# Side-chain substitutions in a minibinder against HigA

The target is a bacterial HigA family addiction module antidote protein, the antitoxin of a toxin–antitoxin pair. Its site combines hydrophobic side chains and glutamates on helices with neighbouring loops.

Target sequence: MMRNQMRPIHPGEILREEFVVPFGMSGNALARALHVPANRINAILNESRNLTADTALRLARFFGTTPEFWMNLQKTYELRLAEVSTGVVIQRSIKPNQPGLASPDRSSSPKRSKKVA

Starting minibinder, 94 residues: MKKLVKAVKKLRKEAKKYIKKFRKSHPEKAALISFYEKMILENAVLALFFSNYDEEEAKFWYENLLDYYREFLEEFLPEEEVEKILEKYEKALQ

Predicted complex (target, then binder):
Amino acid sequence: MMRNQMRPIHPGEILREEFVVPFGMSGNALARALHVPANRINAILNESRNLTADTALRLARFFGTTPEFWMNLQKTYELRLAEVSTGVVIQRSIKPNQPGLASPDRSSSPKRSKKVA
Amino acid sequence: MKKLVKAVKKLRKEAKKYIKKFRKSHPEKAALISFYEKMILENAVLALFFSNYDEEEAKFWYENLLDYYREFLEEFLPEEEVEKILEKYEKALQ
Repeated sequence: MMRNQMRPIHPGEILREEFVVPFGMSGNALARALHVPANRINAILNESRNLTADTALRLARFFGTTPEFWMNLQKTYELRLAEVSTGVVIQRSIKPNQPGLASPDRSSSPKRSKKVA
Repeated sequence: MKKLVKAVKKLRKEAKKYIKKFRKSHPEKAALISFYEKMILENAVLALFFSNYDEEEAKFWYENLLDYYREFLEEFLPEEEVEKILEKYEKALQ
């Protein structure tokens, strides 16, 4: 595979594919159930608008998740999107304040071969 | 991936039955049951989602799902019964 990194996944894709579609809901019906404007929900489902903490709280209440589930999806999306677009430039242009401190030490990775004799 | 998807869907149906049963028989543990209900839901959703895109990621979330389901059942059922219930879902990893 030419790309080894998973594509950025907008939380709206998971909301649509794993909640809205299987429940047979429209975006308008969901917006009514959440007591928010239809445009907010439809834009999230179309992946054109970020999922905020207020929306996360409403989705968590309605679908029976934690709010953190939604916020973590949004956080991961924003970081991966930034990594794909500007990550190389950032790595090349900004020097760590202490070389080696800014990146995980090899010791922060799971130790693979601590052989016990 | 068809085995993993079938297992997740079967587990979700089974878990709903146990959740309903244990809420009735152990009302004092309602908060604990709700916690596991959320964890089971979230991990099942991610396993299903990634089953279409990334086998390794889907397996990761499926293993998490099994860990939470085991912990949940162990709160209410004897160890021997829990192992029997989990056996069919662990086979889907093979």

The binder initially engages the site mainly through helix 2. Its Lys38 and Glu42 meet the target's Thr65–Thr66 loop, Val45 and Leu46 rest against target phenylalanines, and Phe49, Phe50 and Tyr53 reach residues nearer the target's N-terminus.

All structures and effects described here come from computational prediction, not measurement. Each candidate is built on and compared with the baseline, the best design so far.

## 1. K38G/F50E

The K38G/F50E substitutions greatly reduce predicted affinity. In the baseline, binder Lys38 lies against target Thr65 and Thr66, and binder Phe50 against target Met6 and Ile9. The candidate cannot be placed reliably on the target. Glycine removes a side chain and tends to destabilize helices, while glutamate brings charge to a hydrophobic patch, so either could be responsible. The starting design remains the baseline.

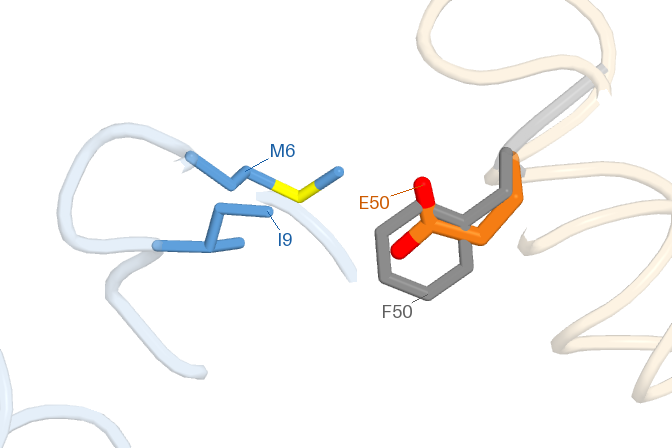
F50E laid onto the earlier pose, with the old side chain gray, the new one orange, and target Met6 and Ile9 blue. Throughout, dashed lines are the polar contacts of just the one model drawn; a bond that most other predictions lack is treated as absent in the text.

## 2. K38R/L48S

Predicted binding after K38R/L48S is about the same. Binder Arg38 only grazes target Gly64, Thr65 and Thr66, where lysine sits more closely against the threonines. Further along helix 2, Ser48 brushes target Glu18 as lightly as leucine does. Both positions appear to allow some variation, but the pair is not kept.

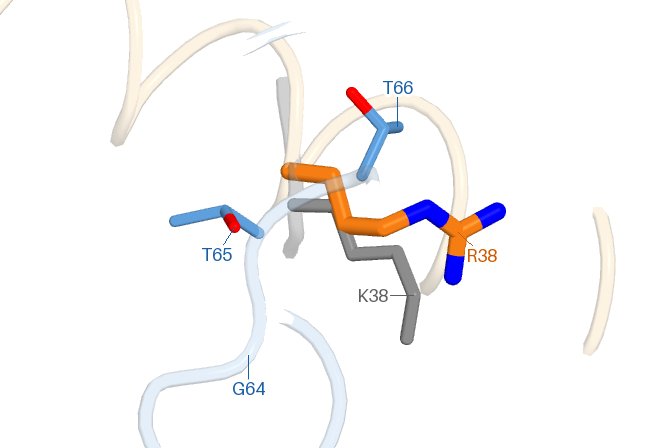
K38R beside target Gly64, Thr65 and Thr66.

## 3. K38Q/L48H

Against the baseline, the K38Q/L48H variant wins on predicted affinity. Binder Gln38 hydrogen-bonds to the backbone of target Thr65 and stays against Thr66. Binder His48 turns a glancing contact with target Glu18 into close packing and a hydrogen bond, which leucine's side chain cannot donate. This comparison alone cannot divide the credit, and both substitutions enter the baseline.

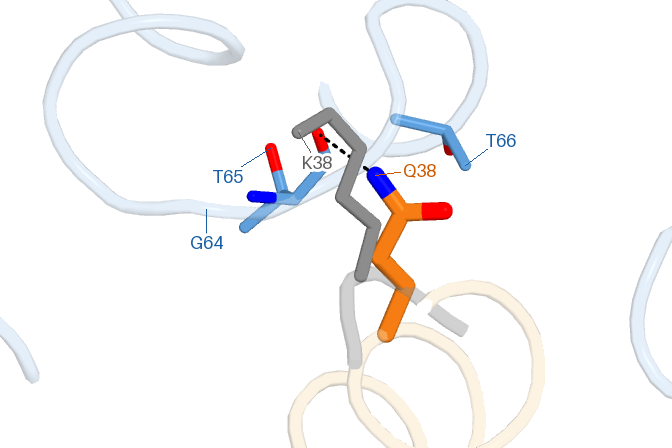
K38Q with target Gly64, Thr65 and Thr66.

## 4. L41M/F49A

After L41M/F49A, the computed affinity is far lower, and no dependable binding pose emerges. Baseline Leu41 only skims target Phe63, Gly64 and Thr65, whereas Phe49 nestles among target Ile9, Glu13, Ile14 and Glu18. Losing that ring is the likelier cause, since alanine cannot fill its space, but the methionine may contribute. Both are discarded.

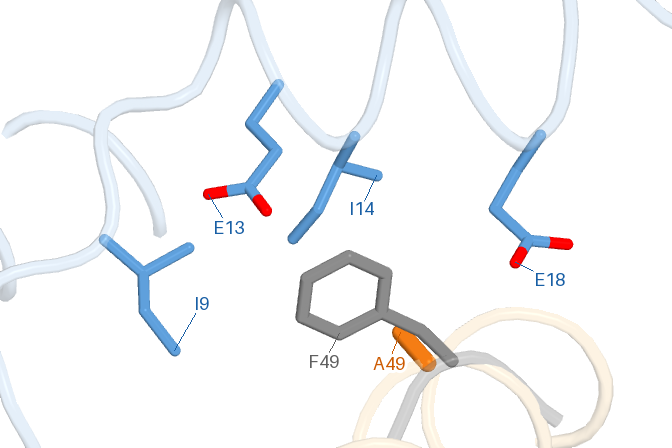
F49A laid onto the earlier pose, with target Ile9, Glu13, Ile14 and Glu18.

## 5. F49R

F49R weakens predicted affinity. Binder Arg49 forms salt bridges with target Glu13 and Glu18 and lies along Ile14, Glu17 and Glu18, but the ring's contact with target Ile9 is gone. Complementary charges apparently do not make up for lost aromatic packing, perhaps because charged groups must shed water to pair. Phe49 stays.

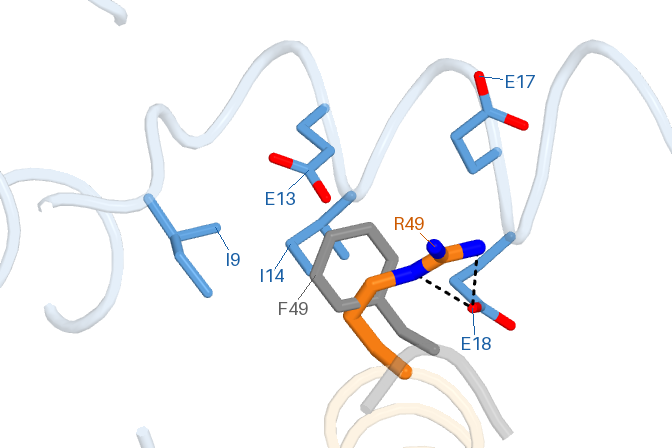
F49R among target Ile9, Glu13, Ile14, Glu17 and Glu18.

## 6. F50L

The predicted binding outlook for F50L is likely neutral. Binder Leu50 keeps the contact with target Met6 and gives up the one with Ile9. A smaller hydrophobic side chain therefore seems sufficient at this point on helix 2. With no clear gain, the baseline retains Phe50.

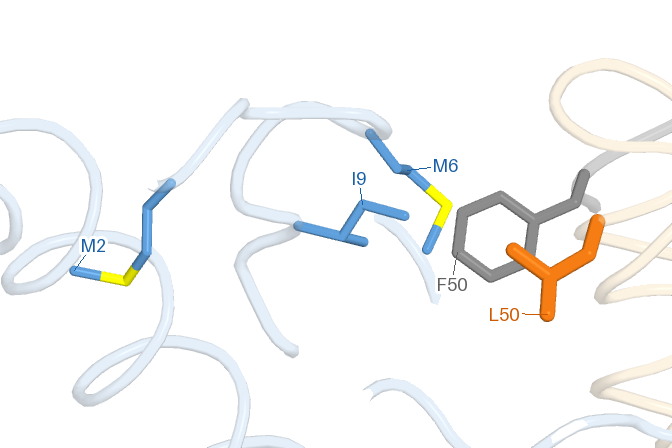
F50L near target Met2, Met6 and Ile9.

## 7. L46N

The L46N substitution sharply reduces predicted affinity. Binder Leu46 sits against target Phe69, and with asparagine there the complex has no reliable arrangement. Asparagine is not much smaller than leucine, but it is polar and less suited to a helix. The result suggests that this hydrophobic contact is an anchor, and Leu46 is retained.

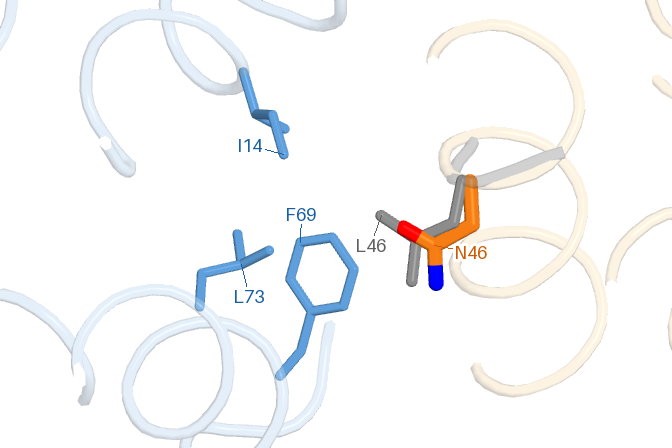
L46N with target Ile14, Phe69 and Leu73.

## 8. Q38N/H48L

Modelled binding after Q38N/H48L is much weaker, and the binder's placement becomes uncertain. Asparagine is shorter than binder Gln38 and may not reach the backbone of target Thr65, while leucine cannot reproduce the hydrogen bond from binder His48 to target Glu18. The starting design docks with Leu48, so leucine alone is unlikely to explain everything. Neither change is kept.

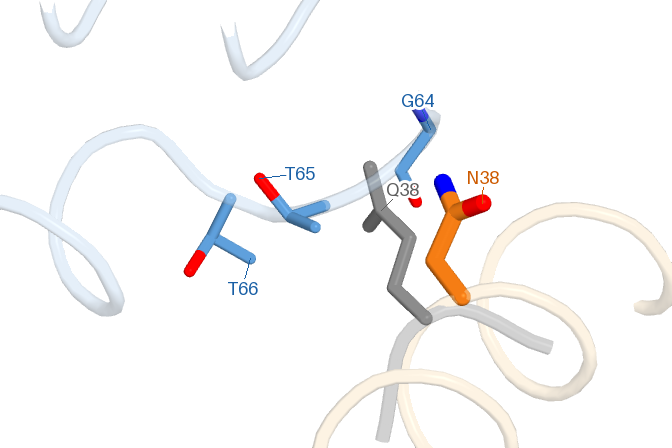
Q38N beside target Gly64, Thr65 and Thr66.

## 9. E56D/E57K

Against the baseline, the E56D/E57K variant loses on predicted affinity. Both positions are on binder helix 3. Residue 56 has no persistent target contact in either form, and residue 57 trades a faint contact with target Arg3 for faint ones with Asn4 and Met6. These contacts explain little, though a positive charge near that arginine or aspartate's low helix propensity could matter. The pair is dropped.

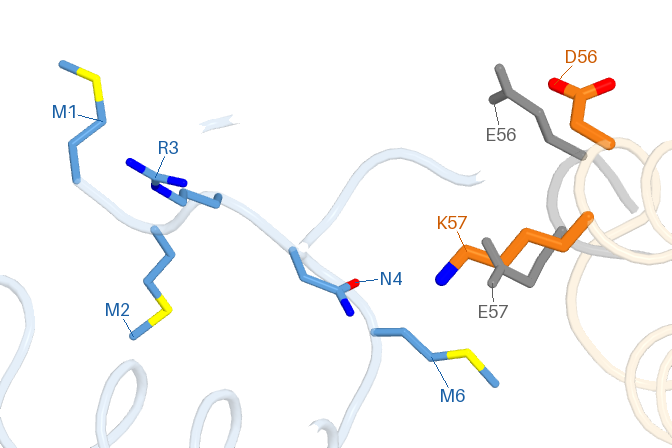
E57K and E56D with target Met1, Met2, Arg3, Asn4 and Met6.

## 10. E42M

After E42M, the expected affinity is lower. Binder Glu42 hydrogen-bonds to both the backbone and side chain of target Thr66. Methionine fits against target Thr65, Thr66 and Phe69 but makes neither bond, which probably accounts for the decline. Elsewhere, binder Tyr53 gains a hydrogen bond to target Glu13, and binder Gln38 loses its packing against target Thr66. Glu42 stays.

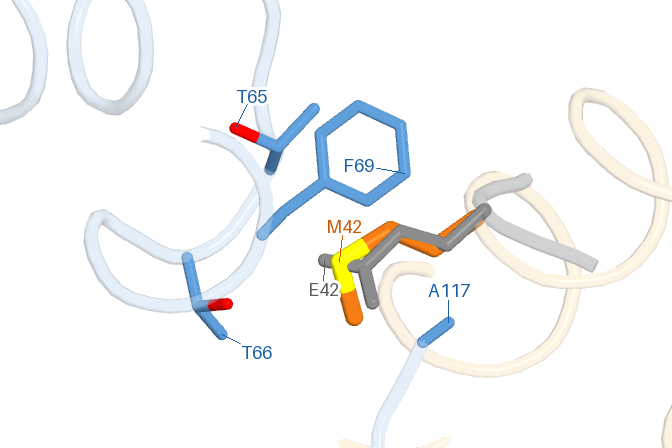
E42M with target Thr65, Thr66 and Phe69.

## 11. E56Q

E56Q leaves predicted affinity essentially as it is. Neither glutamate nor glutamine at this helix 3 position holds a lasting contact with the target, so the charge seems dispensable. The baseline is unchanged.

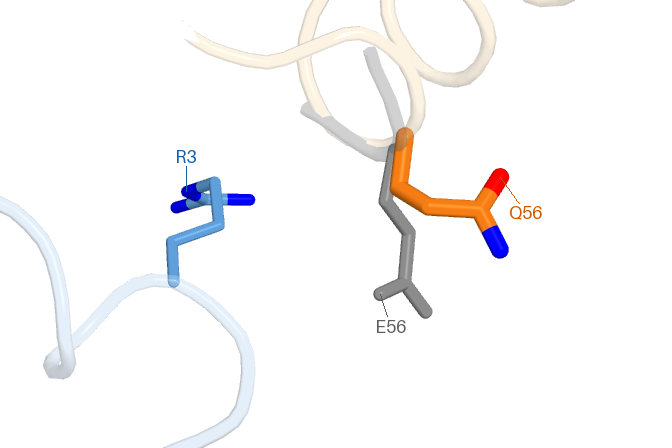
E56Q shown with target Arg3.

## 12. Q38K

For Q38K, the computed binding outlook is positive. Binder Lys38 gives up the hydrogen bond to the target Thr65 backbone and settles against Thr65 and Thr66 as the pose shifts. An extra hydrogen bond, it seems, need not mean a better overall fit.

This candidate becomes the baseline. It differs from the starting design only by L48H, so the gain up to here can be assigned to histidine, plausibly through its bond to target Glu18.

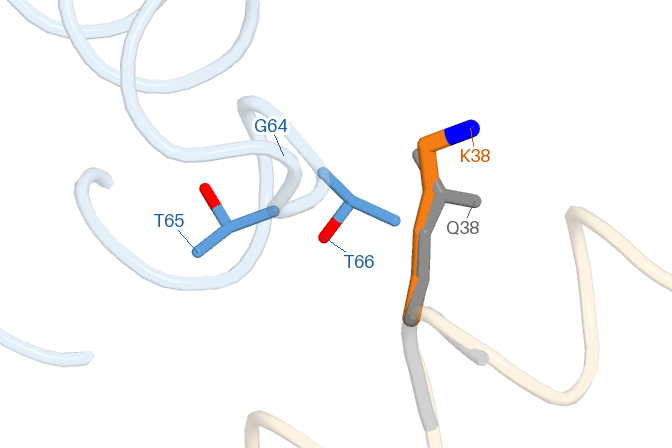
Q38K beside target Gly64, Thr65 and Thr66.

## 13. E42K

The E42K substitution severely reduces predicted affinity, leaving no trustworthy pose. Binder Glu42 lies against target Thr65, Thr66 and Phe69, and its carboxylate can accept hydrogen bonds from Thr66. Lysine reverses the charge and offers a donor where the loop appears to need an acceptor. The baseline keeps glutamate.

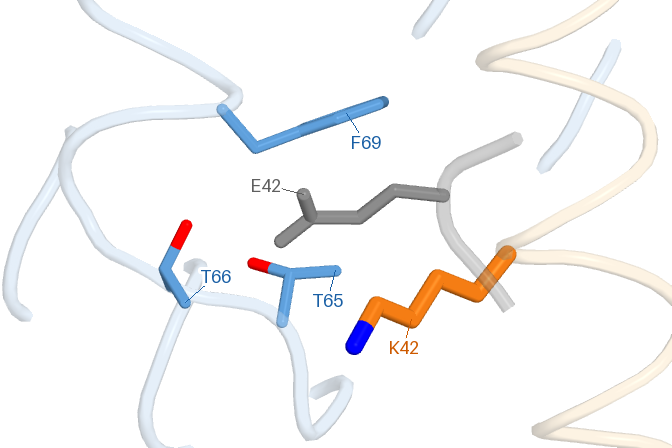
E42K with target Thr65, Thr66 and Phe69.

## 14. E79K

Predicted binding after E79K is stronger. Position 79 is on binder helix 4 and has no sustained target contact before or after, although the pose shifts. Direct contacts do not explain the gain; an indirect effect on overall charge or helix arrangement is possible. Lys79 joins the baseline.

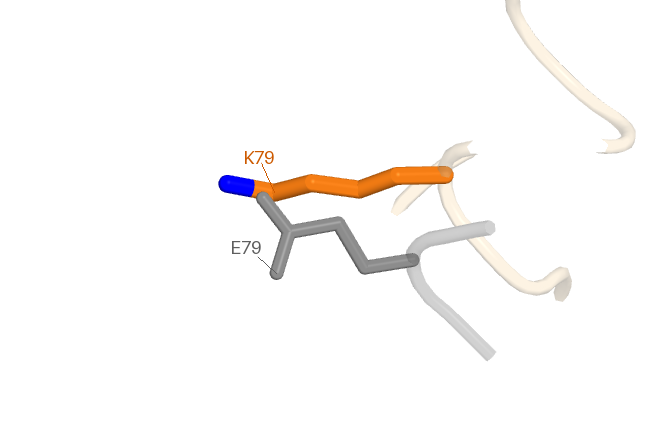
E79K, with no target residue close enough to be drawn.

## 15. L41I/E42M

Against the baseline, the L41I/E42M variant loses heavily on predicted affinity, and its docking is unresolved. Methionine removes the carboxylate through which binder Glu42 bonds to target Thr66. Binder Leu41 makes only slight contact with target Phe63, Gly64 and Thr65, but β-branched isoleucine could fit the helix less well. This candidate cannot separate the effects and is set aside.

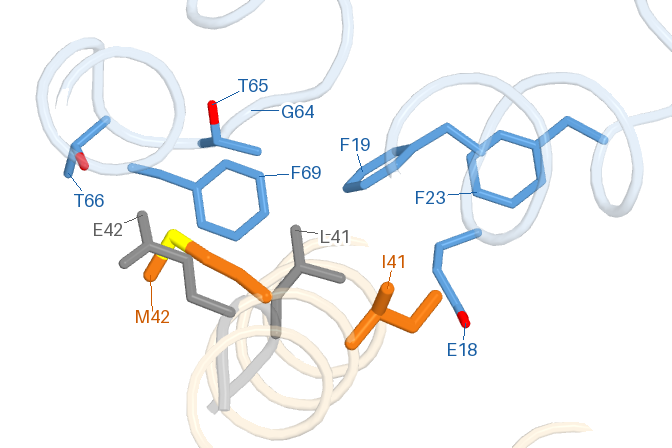
E42M and L41I with target residues including Phe19, Gly64, Thr65, Thr66 and Phe69.

## 16. F49E

After F49E, the modelled affinity is far lower, with no convincing bound arrangement. The substitution strips the binder's ring away from target Ile9 and Ile14 and would put a negative charge beside target Glu13 and Glu18. Repulsion on top of lost packing may explain why the penalty exceeds that of arginine. Phe49 is retained.

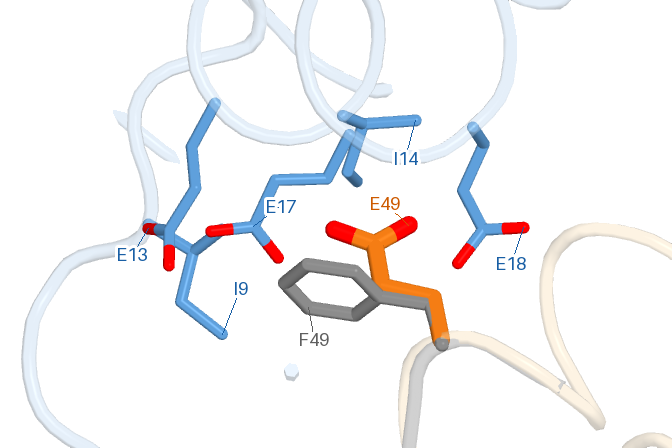
F49E laid onto the earlier pose, with target Ile9, Glu13, Ile14, Glu17 and Glu18.

## 17. E42M

E42M, now on the baseline carrying Lys38 and Lys79, greatly weakens predicted affinity and is rejected. The binder no longer finds a reliable pose, presumably for want of its hydrogen bonds to target Thr66. Methionine alone thus suffices for a loss like that of candidate 15. The penalty is larger than in candidate 10, suggesting that its size depends on the surrounding sequence.

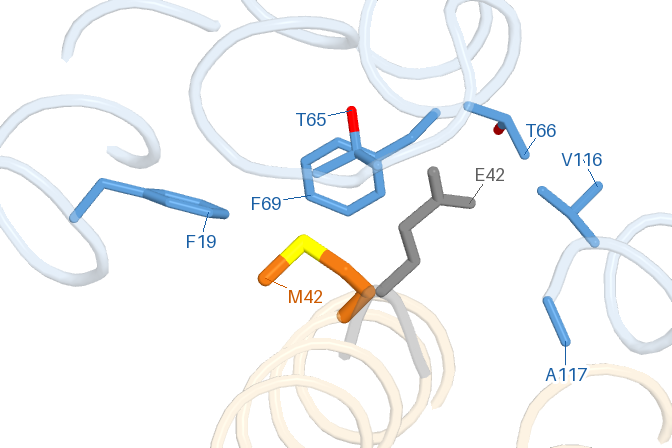
E42M with target Phe19, Thr65, Thr66 and Phe69.

## 18. F50D

The predicted binding outlook for F50D is strongly negative. Binder Phe50 covers target Met6 and Ile9, and with aspartate no well-defined complex emerges. A short, charged side chain is probably a poor partner for this nonpolar patch, a reading consistent with both the tolerated leucine and the loss in candidate 1. Phe50 stays.

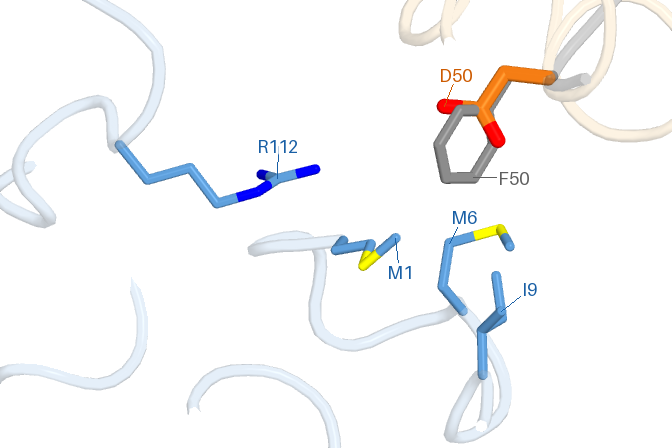
F50D laid onto the earlier pose, with target Met1, Met6, Ile9 and Arg112.

## The resulting design

The best design overall is candidate 14: MKKLVKAVKKLRKEAKKYIKKFRKSHPEKAALISFYEKMILENAVLAHFFSNYDEEEAKFWYENLLDYYREFLEEFLPKEEVEKILEKYEKALQ

It carries L48H/E79K relative to the start, and its predicted binding is far better, with a confidently modelled interface. Binder Tyr53 now hydrogen-bonds to target Glu17 instead of Glu13. On binder helix 3, Glu57 forms salt bridges with target Arg3 and Arg112, and Trp61 rests against that same Arg112.

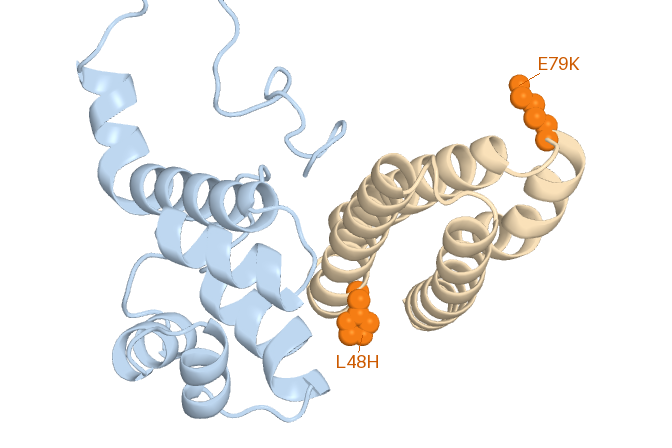
The whole final complex, with the target pale blue, the binder pale orange, and the L48H and E79K side chains as orange spheres.

## What this target wants from a binder

The predictions favor a helix with a hydrophobic centre and well-placed polar groups around it. On the binder, that means leucine at 46 against target Phe69, phenylalanine at 49 against target Ile9 and Ile14, and phenylalanine or leucine at 50 against target Met6. Binder Val45 adds packing against target Glu18 and Phe19, though it is never varied.

Among the binder's polar positions, they favor glutamate at 42 to accept hydrogen bonds from target Thr66, histidine at 48 to engage target Glu18, and lysine over glutamine at 38 beside the target's threonine loop. Binder Lys79 helps for reasons the contacts leave open. Keeping binder Glu57 near the target's arginines looks prudent, although no candidate isolates its role.

The changes to avoid, by these predictions, are methionine or lysine at binder position 42, polar asparagine at 46, either charge at 49, and an acidic side chain at 50. Glycine or asparagine at 38 and alanine at 49 are also suspect, but each appears only alongside another substitution.